The target is a DUF6950 domain-containing protein from Micavibrio aeruginosavorus.

Target sequence: MIHKLKNWPGAFASALSHAQSKPFIWGENDCCLFACNCILAITGVDLARTFRGYNTANEATAHIAGYGGLYELVSAICREHGMPEIPPRQARRGDPVLFEGGFGLTLGICVGDKIVAPGRNSLSSYGILKGLHAWRIE

Starting minibinder: SLEEDQDLFDFAMETADDYAKKAKRNGYEEAFVKQMRDMIDMAKKNGLDTTSGEKHFEEALKIVQ

Predicted starting complex, target first:
């Protein structure tokens, strides 16, 4: 059962600040890895561990295909770690939220009334009502 | 916004050649091509201008073929 660390608000704020200063980079600061970096800071668990090291974005793409799509992959990982699927409107700060981005299904992180994900040079934000699926981190 | 989505899409496609080189080196050519085609298709559906991105994709295809 994954859960938030004692000092998670500071760790989350630091992860957001770090991501805010980075450009979009395939396999480093893309939507999936950004979300996993935030969850790692919040919980100490790296949900991207199996596809981080040597094949970055290409490995993530292959894992997505193996599950039949991004929703299927994220759903399976979240179920495995005890993160129940919730309505996006019930998402809290730090919860992953899946939404339809400008060029495909995108994983972001809830910061309250908004979802954030990497933009070109900083984080882009979207209203929480754009969320399609979300998962709770206790 | 549509403007931010357009800017990100263009930038992602502009850097696709580096991504393609990694895909070829590591044996993920098919996954790369599918991902790029899906991104372009969805960008069109969402009203983005894909002209520049398609040209970059064509160049990146040469790397993986």
């Amino acid at each position: 059962m994954i859960h938030k660390l004692k000092n998670w608000p500071g760790a989350f704020a630091s992860a957001l600040s770090h991501a805010q200063s980075k450009p979009f980079i395939w396999g480093e600061n893309d939507c999936c890895l950004f979300a996993c970096n935030c969850i790692l800071a919040i919980t100490g668990v790296d949900l991207a561990r199996t596809f981080r090291g040597y094949n970055t974005a290409n490995e993530a793409t292959a894992h997505i295909a193996g599950y039949g799509g991004l929703y299927e992959l994220v759903s399976a990982i979240c179920r495995e770690h005890g993160m129940p699927e919730i309505p996006p409107r019930q998402a809290r700060r730090g919860d992953p939220v899946l939404f339809e981005g400008g060029f495909g299904l995108t994983l972001g992180i809830c910061v309250g009334d908004k979802i954030v994900a990497p933009g070109r040079n900083s984080l882009s934000s979207y209203g929480i009502l754009k969320g399609l699926h979300a998962w709770r981190i206790e | 916004s549509l403007e931010e989505d357009q800017d990100l899409f263009d930038f992602a496609m502009e850097t696709a050649d580096d991504y393609a080189k990694k895909a070829k080196r590591n044996g993920y050519e098919e996954a790369f091509v599918k991902q790029m085609r899906d991104m372009i298709d969805m960008a069109k559906k969402n009203g983005l201008d894909t002209t520049s991105g398609e040209k970059h994709f064509e160049e990146a295809l040469k790397i993986v073929q």

All structures and outcomes here are computed, not measured, so real binding may differ.

## Step 1: Y19N

Between the starting design, our first incumbent, and the Y19N variant, the incumbent is the better predicted binder. Y19, in binder helix 1, lies against target W26, A57 and N58 and hydrogen-bonds to T61. Asparagine only grazes this patch, probably being too short, and binder A12 and M36 lose contacts too.

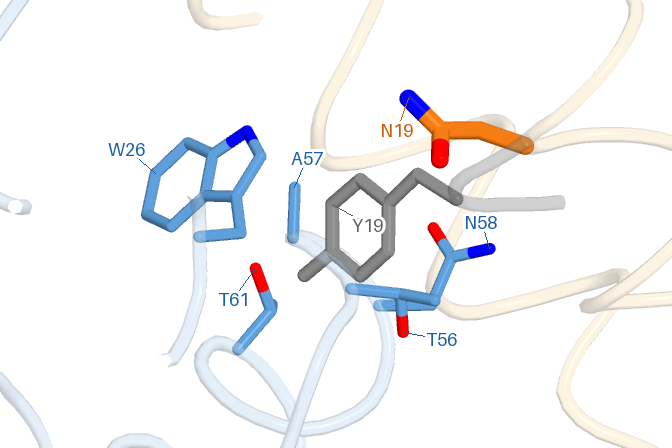
Y19N near target W26, A57, N58 and T61, with the old side chain gray, the new one orange and target residues blue. Each close-up shows one of several predicted models, with close polar atoms joined by dashes; the text counts only contacts that most of the models share.

## Step 2: D5N, L8I, Y28R, M36F

With D5N, L8I, Y28R and M36F, predicted binding ends up far worse. In the incumbent, D5 meets target G102, L8 meets F24, F103 and G119, Y28 meets N58, E59 and A62, and M36 meets W26. The variant cannot be placed reliably, and no single substitution can be blamed.

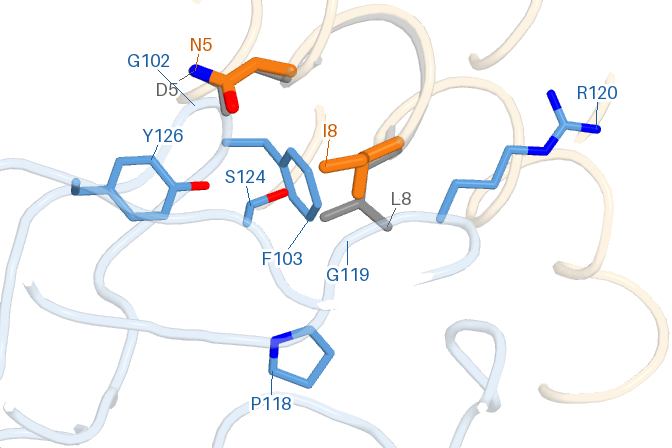
L8I and D5N, overlaid on the earlier pose, near target G102, F103, G119 and R120.

## Step 3: D5E, L8S, Q35Y, A43D

Against the incumbent, the D5E/L8S/Q35Y/A43D variant loses on predicted affinity. Its placement is uncertain, but serine would strip away L8's hydrophobic bulk, and D43 would put a charge near target F103. Q35, which hydrogen-bonds to target T61, changes too, so the cause stays open.

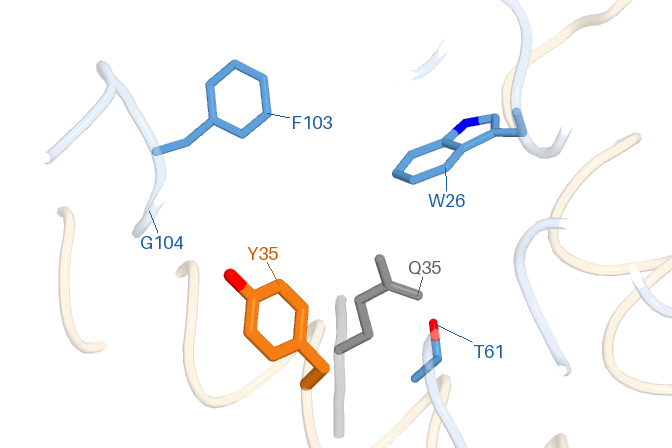
Q35Y, overlaid on the earlier pose, with target W26, T61, F103 and G104.

## Step 4: Q35P

Carrying Q35P, the design is predicted to be a weaker binder than the incumbent. Proline gives up the hydrogen bond and most of the contact with target T61, and binder Y28 loses target A62. Lacking a backbone NH, proline may also distort helix 2.

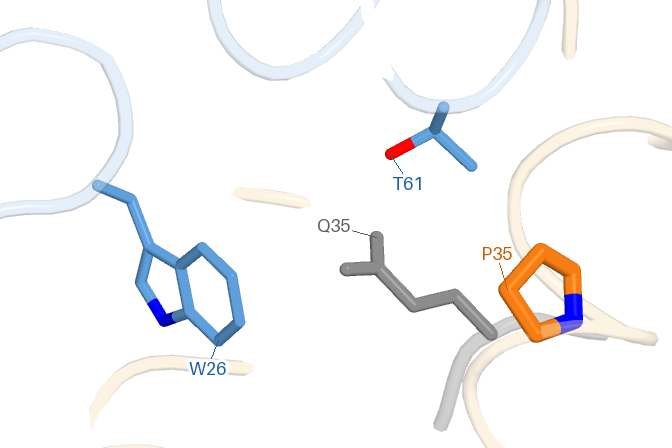
Q35P with target W26 and T61.

## Step 5: D7F

Should D7F be adopted, the target is expected to be held much more weakly. D7, in helix 1, forms a salt bridge with target R120, which phenylalanine cannot do. With no trustworthy pose for the variant, I can't tell whether the lost charge or the added bulk matters more.

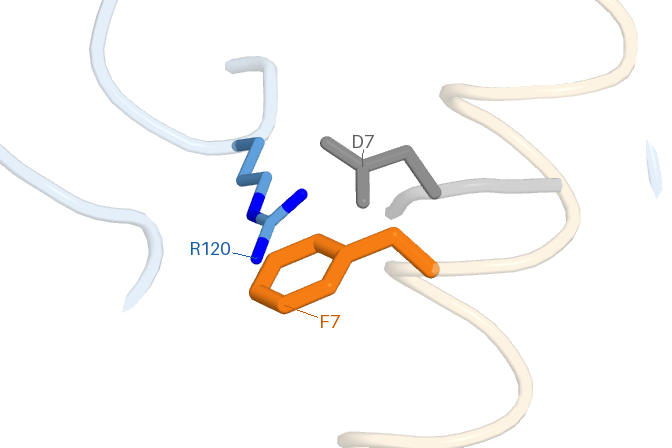
D7F with target R120.

## Step 6: D5F

Predicted affinity after D5F is reduced. Binder D5 rests on target G102, while phenylalanine also reaches G101 and Y126. The contacts don't explain the drop, and they show that touching more of the target need not help.

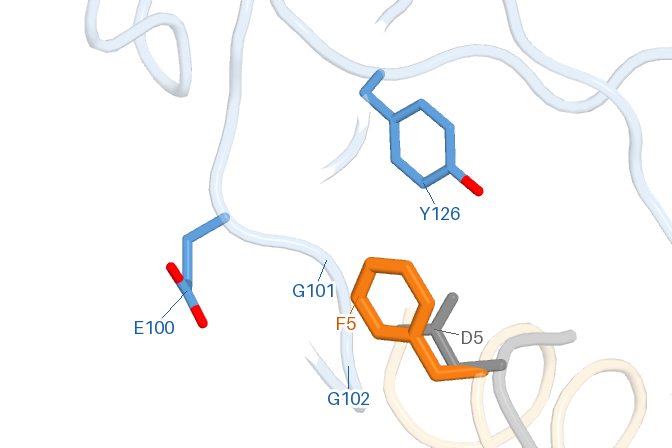
D5F with target E100, G101, G102 and Y126.

## Step 7: F11W

Of the incumbent and the F11W variant, the better predicted binder is the variant, which takes over. Tryptophan keeps the packing of F11 against target F24 and R120 and adds a hydrogen bond to the F24 backbone. The likely advantage is an aromatic ring that also carries an NH donor. Binder K22 gains contact with target N55, while D7's salt bridge disappears, so that bridge looks dispensable.

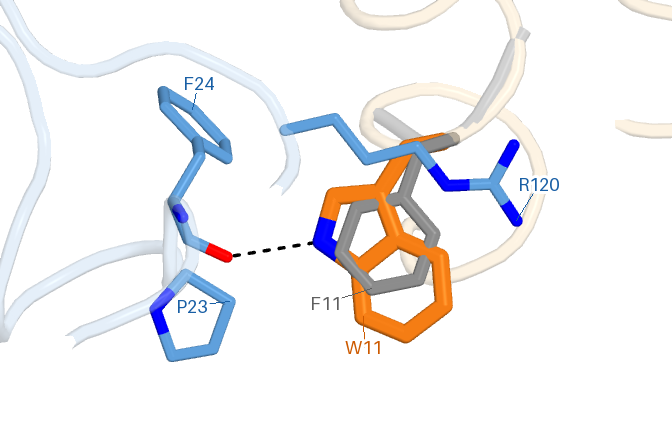
F11W with target P23, F24 and R120.

## Step 8: Y19N

As for Y19N on this new background, modelled binding ends up far worse. Here Y19 hydrogen-bonds to the target's A57 backbone as well as T61, while still covering W26. No convincing complex emerges with asparagine, again suggesting that this site needs tyrosine's reach and ring.

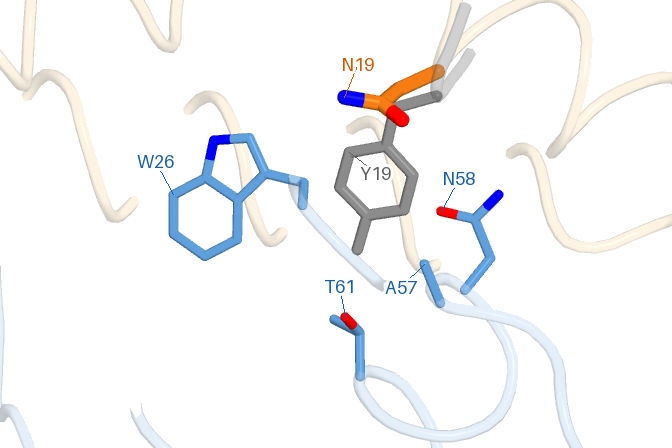
Y19N with target W26, A57, N58 and T61.

## Step 9: L8F, F9V, A12N, E14F

The L8F/F9V/A12N/E14F variant loses heavily to the incumbent on predicted affinity. Binder L8, F9 and A12 together cover target F24, W26 and F103, whereas E14 only brushes R120. Reshaping so much of helix 1's hydrophobic face plausibly spoils the fit, though the new contacts are unresolved.

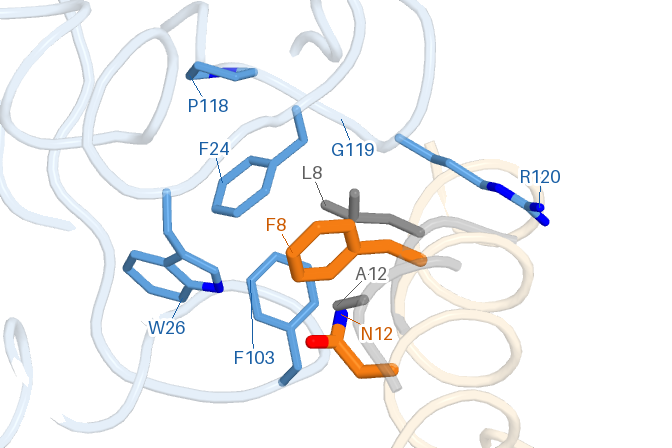
L8F and A12N near target F24, W26, F103 and R120.

## Step 10: A23Q, Y28H, Q35Y, A43E

With A23Q, Y28H, Q35Y and A43E, the design is predicted to be a much weaker binder. Y28 and Q35 normally lie along the target helix bearing N58 and T61, while both alanines make only glancing contact. Shrinking Y28 or placing a charge near target F103 could hurt, but the binding mode is too uncertain to say.

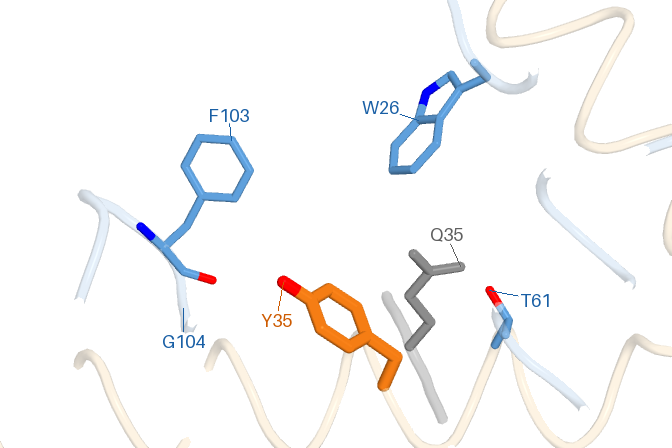
Q35Y, overlaid on the earlier pose, beside target W26, T61, F103 and G104.

## Step 11: S52A

Adopting S52A is expected to leave the target held about equally tightly. Neither side chain at this helix 3 position makes lasting contact with the target, and the incumbent stays.

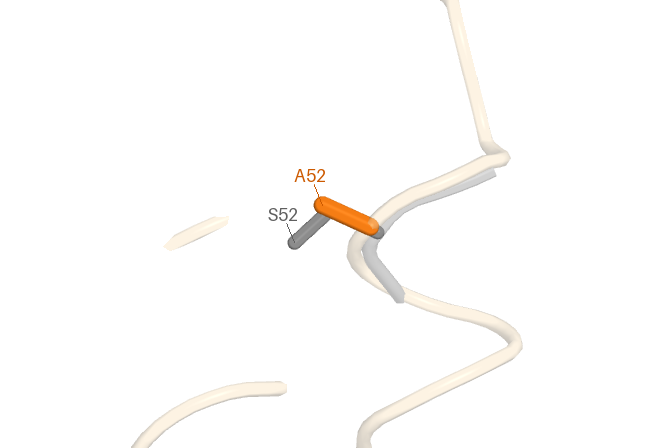
S52A, with no target residue close enough to draw.

## Step 12: S1N, A31I, Q35F, M42A

After S1N, A31I, Q35F and M42A, predicted affinity is improved, and all four carry forward. N1 reaches target Y126 and the S125 backbone, where serine had no steady contact. In helix 2, I31 packs against target T61 and A62, a patch alanine hardly reached. F35 gives up glutamine's hydrogen bond to T61 but keeps the packing on T61 and W26.

A42 retains target F103 while releasing E100 and G104, and binder N46 now hydrogen-bonds to E100. Binder K22 shifts from target N55 to Y54. Better hydrophobic coverage around T61 is a reasonable explanation, but no substitution is tested alone.

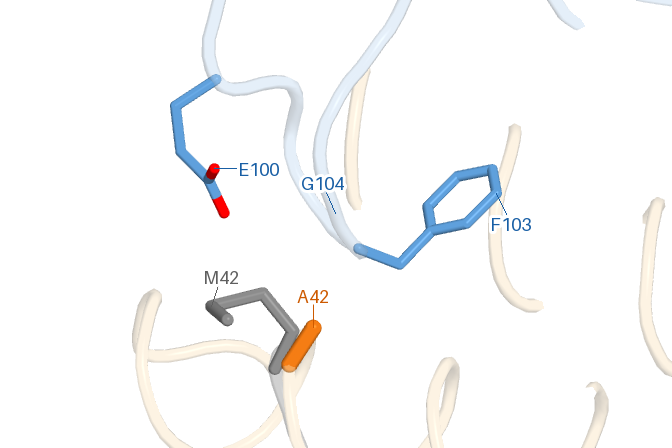
M42A with target E100, F103 and G104.

## Step 13: K22Q

Between the incumbent and the K22Q variant, the model favors the incumbent as a binder. K22, late in helix 1, lies along target Y54 and hydrogen-bonds to its backbone. Glutamine turns to T56 and N58 instead. Binder E4, D5 and L8 gain contacts, but W11 and A12 lose their hydrogen bonds to target F24 and W26, which may be the greater cost.

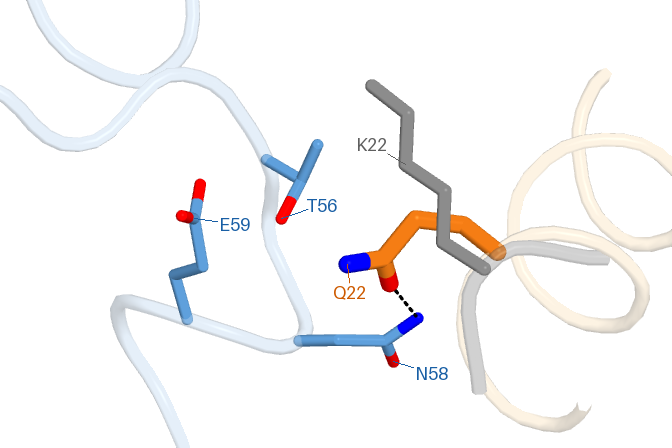
K22Q, with the old binder overlaid on the new pose, near target T56, N58 and E59.

## Step 14: F9K, E14D, Y28Q, N46Y

With F9K, E14D, Y28Q and N46Y, computed binding ends up far worse. The set removes aromatic rings from beside target F103 and A62, and replaces N46, whose amide bonds to target E100 and the G101 and G102 backbone. Any of these could matter, and the model offers no dependable arrangement to separate them.

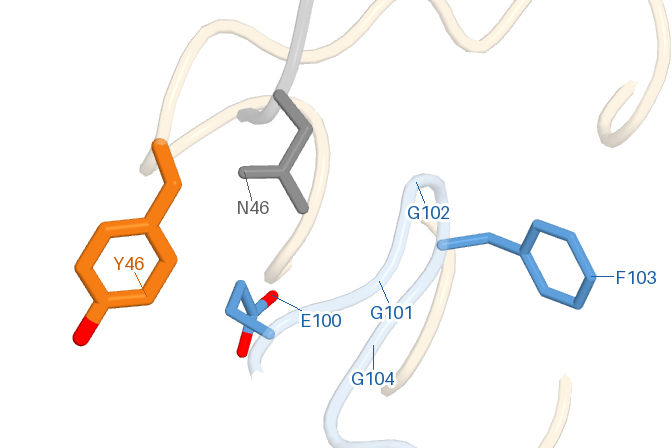
N46Y, overlaid on the earlier pose, with target E100 through G104.

## Step 15: A16I

Against the incumbent, the A16I variant wins on predicted affinity and replaces it. Alanine at this helix 1 position scarcely reaches target W26, whereas isoleucine packs against it, probably filling spare room beside the ring. Binder Y28 also gains a hydrogen bond to target E59.

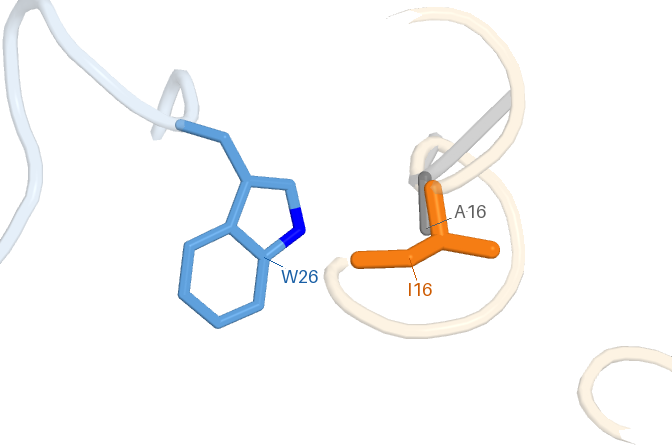
A16I with target W26.

## Step 16: K22Q

Carrying K22Q, this design too is predicted to be a weaker binder than the incumbent. Glutamine stays against target Y54, but its hydrogen bond goes to the N55 backbone. Binder R25, N26 and Y28 lose contacts with target Y54, N55 and E59 respectively, although D7's salt bridge returns. Both K22Q variants lose the bond to the Y54 backbone, suggesting that lysine's longer, charged side chain suits this loop.

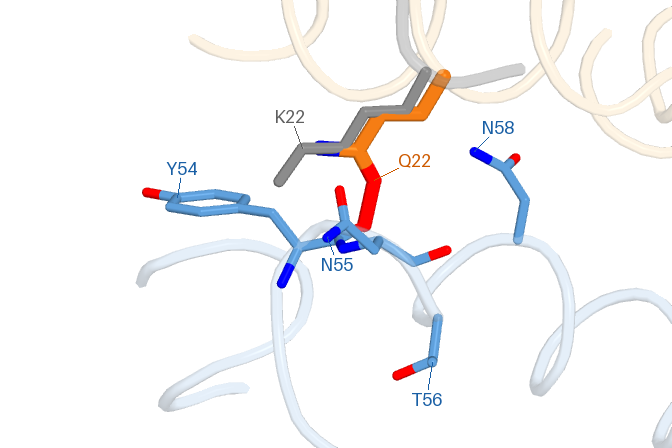
K22Q with target Y54, N55, T56 and N58.

## Step 17: Q65N

Should Q65N be adopted, the predicted hold on the target is about the same. Both amides sit at the binder's C-terminus without engaging the target, so the incumbent remains.

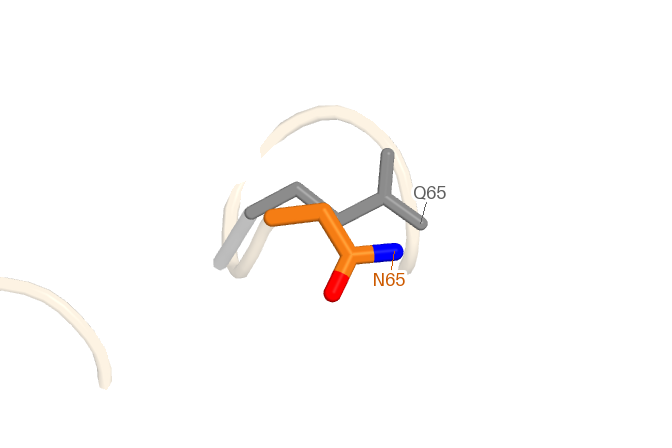
Q65N, with no target residue near enough to show.

## Step 18: A43L

Modelled affinity after A43L is reduced. Both side chains touch target F103 from helix 2, but with leucine, binder N46 loses its hydrogen bond to target E100 and its packing on G102. Binder D5 gains a bond to the G102 backbone, apparently too little compensation. The extra bulk may crowd this loop.

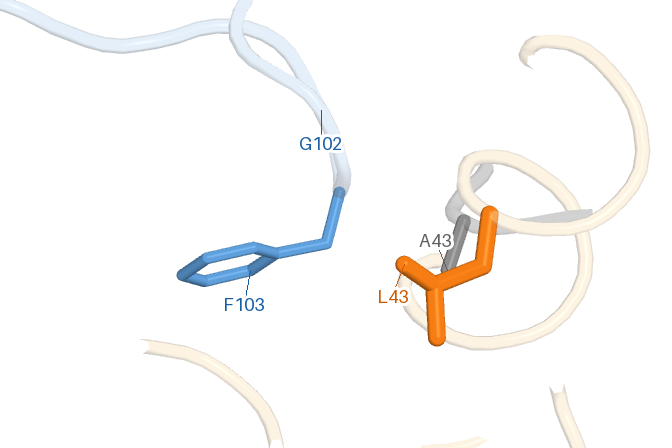
A43L with target G102 and F103.

## Step 19: A12L, I31L, F35K, L48M

Of the incumbent and the A12L/I31L/F35K/L48M variant, the incumbent is by far the better predicted binder. L12 and M48 both gain target F103, but L12 lacks alanine's backbone hydrogen bond to target W26. L31 loses target T61, and K35 loses W26. Binder W11, I16 and Y19 shed contacts as well, despite gains at target R120. A bulkier residue 12 may push helix 1 away, though its effect isn't isolated.

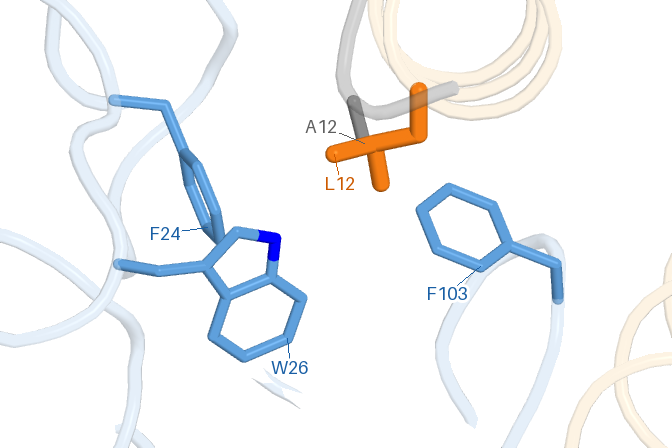
A12L with target F24, W26 and F103.

## The resulting design

The best design comes from step 15. It carries S1N, F11W, A16I, A31I, Q35F and M42A, and is predicted to bind far better than the start, with a confidently modelled interface.

Final sequence: NLEEDQDLFDWAMETIDDYAKKAKRNGYEEIFVKFMRDMIDAAKKNGLDTTSGEKHFEEALKIVQ

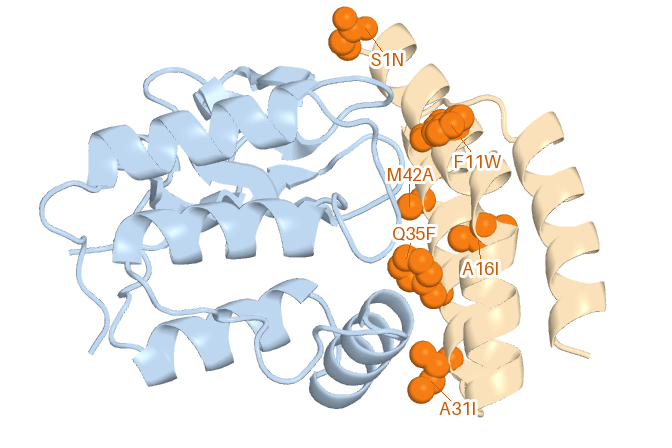
The final complex, with the target pale blue, the binder pale orange and side chains that differ from the start as orange spheres.

## What the target wants

The predictions favor hydrophobic coverage of target F24, W26 and F103, supplied by binder L8, F9, W11, A12, I16, Y19, F35 and M39. The clearest single gains are tryptophan at 11, which also bonds to the F24 backbone, and isoleucine at 16, which reaches W26. Position 19 favors tyrosine, spanning target W26 to T61. Hydrophobic residues at 31 and 35 appear to suit the T61 patch, though they are only supported as part of a group.

Around that core, the models favor lysine at 22 for target Y54, and retain tyrosine at 28 for N58, E59 and A62 and asparagine at 46 for the E100 to G102 stretch. Small side chains look preferable at 43 and, less certainly, at 12.

The predictions argue against shortening Y19 or K22, proline at 35, phenylalanine at 5 or 7, and extra bulk at 43. Conservative substitutions away from the interface, at 52 and 65, make little predicted difference.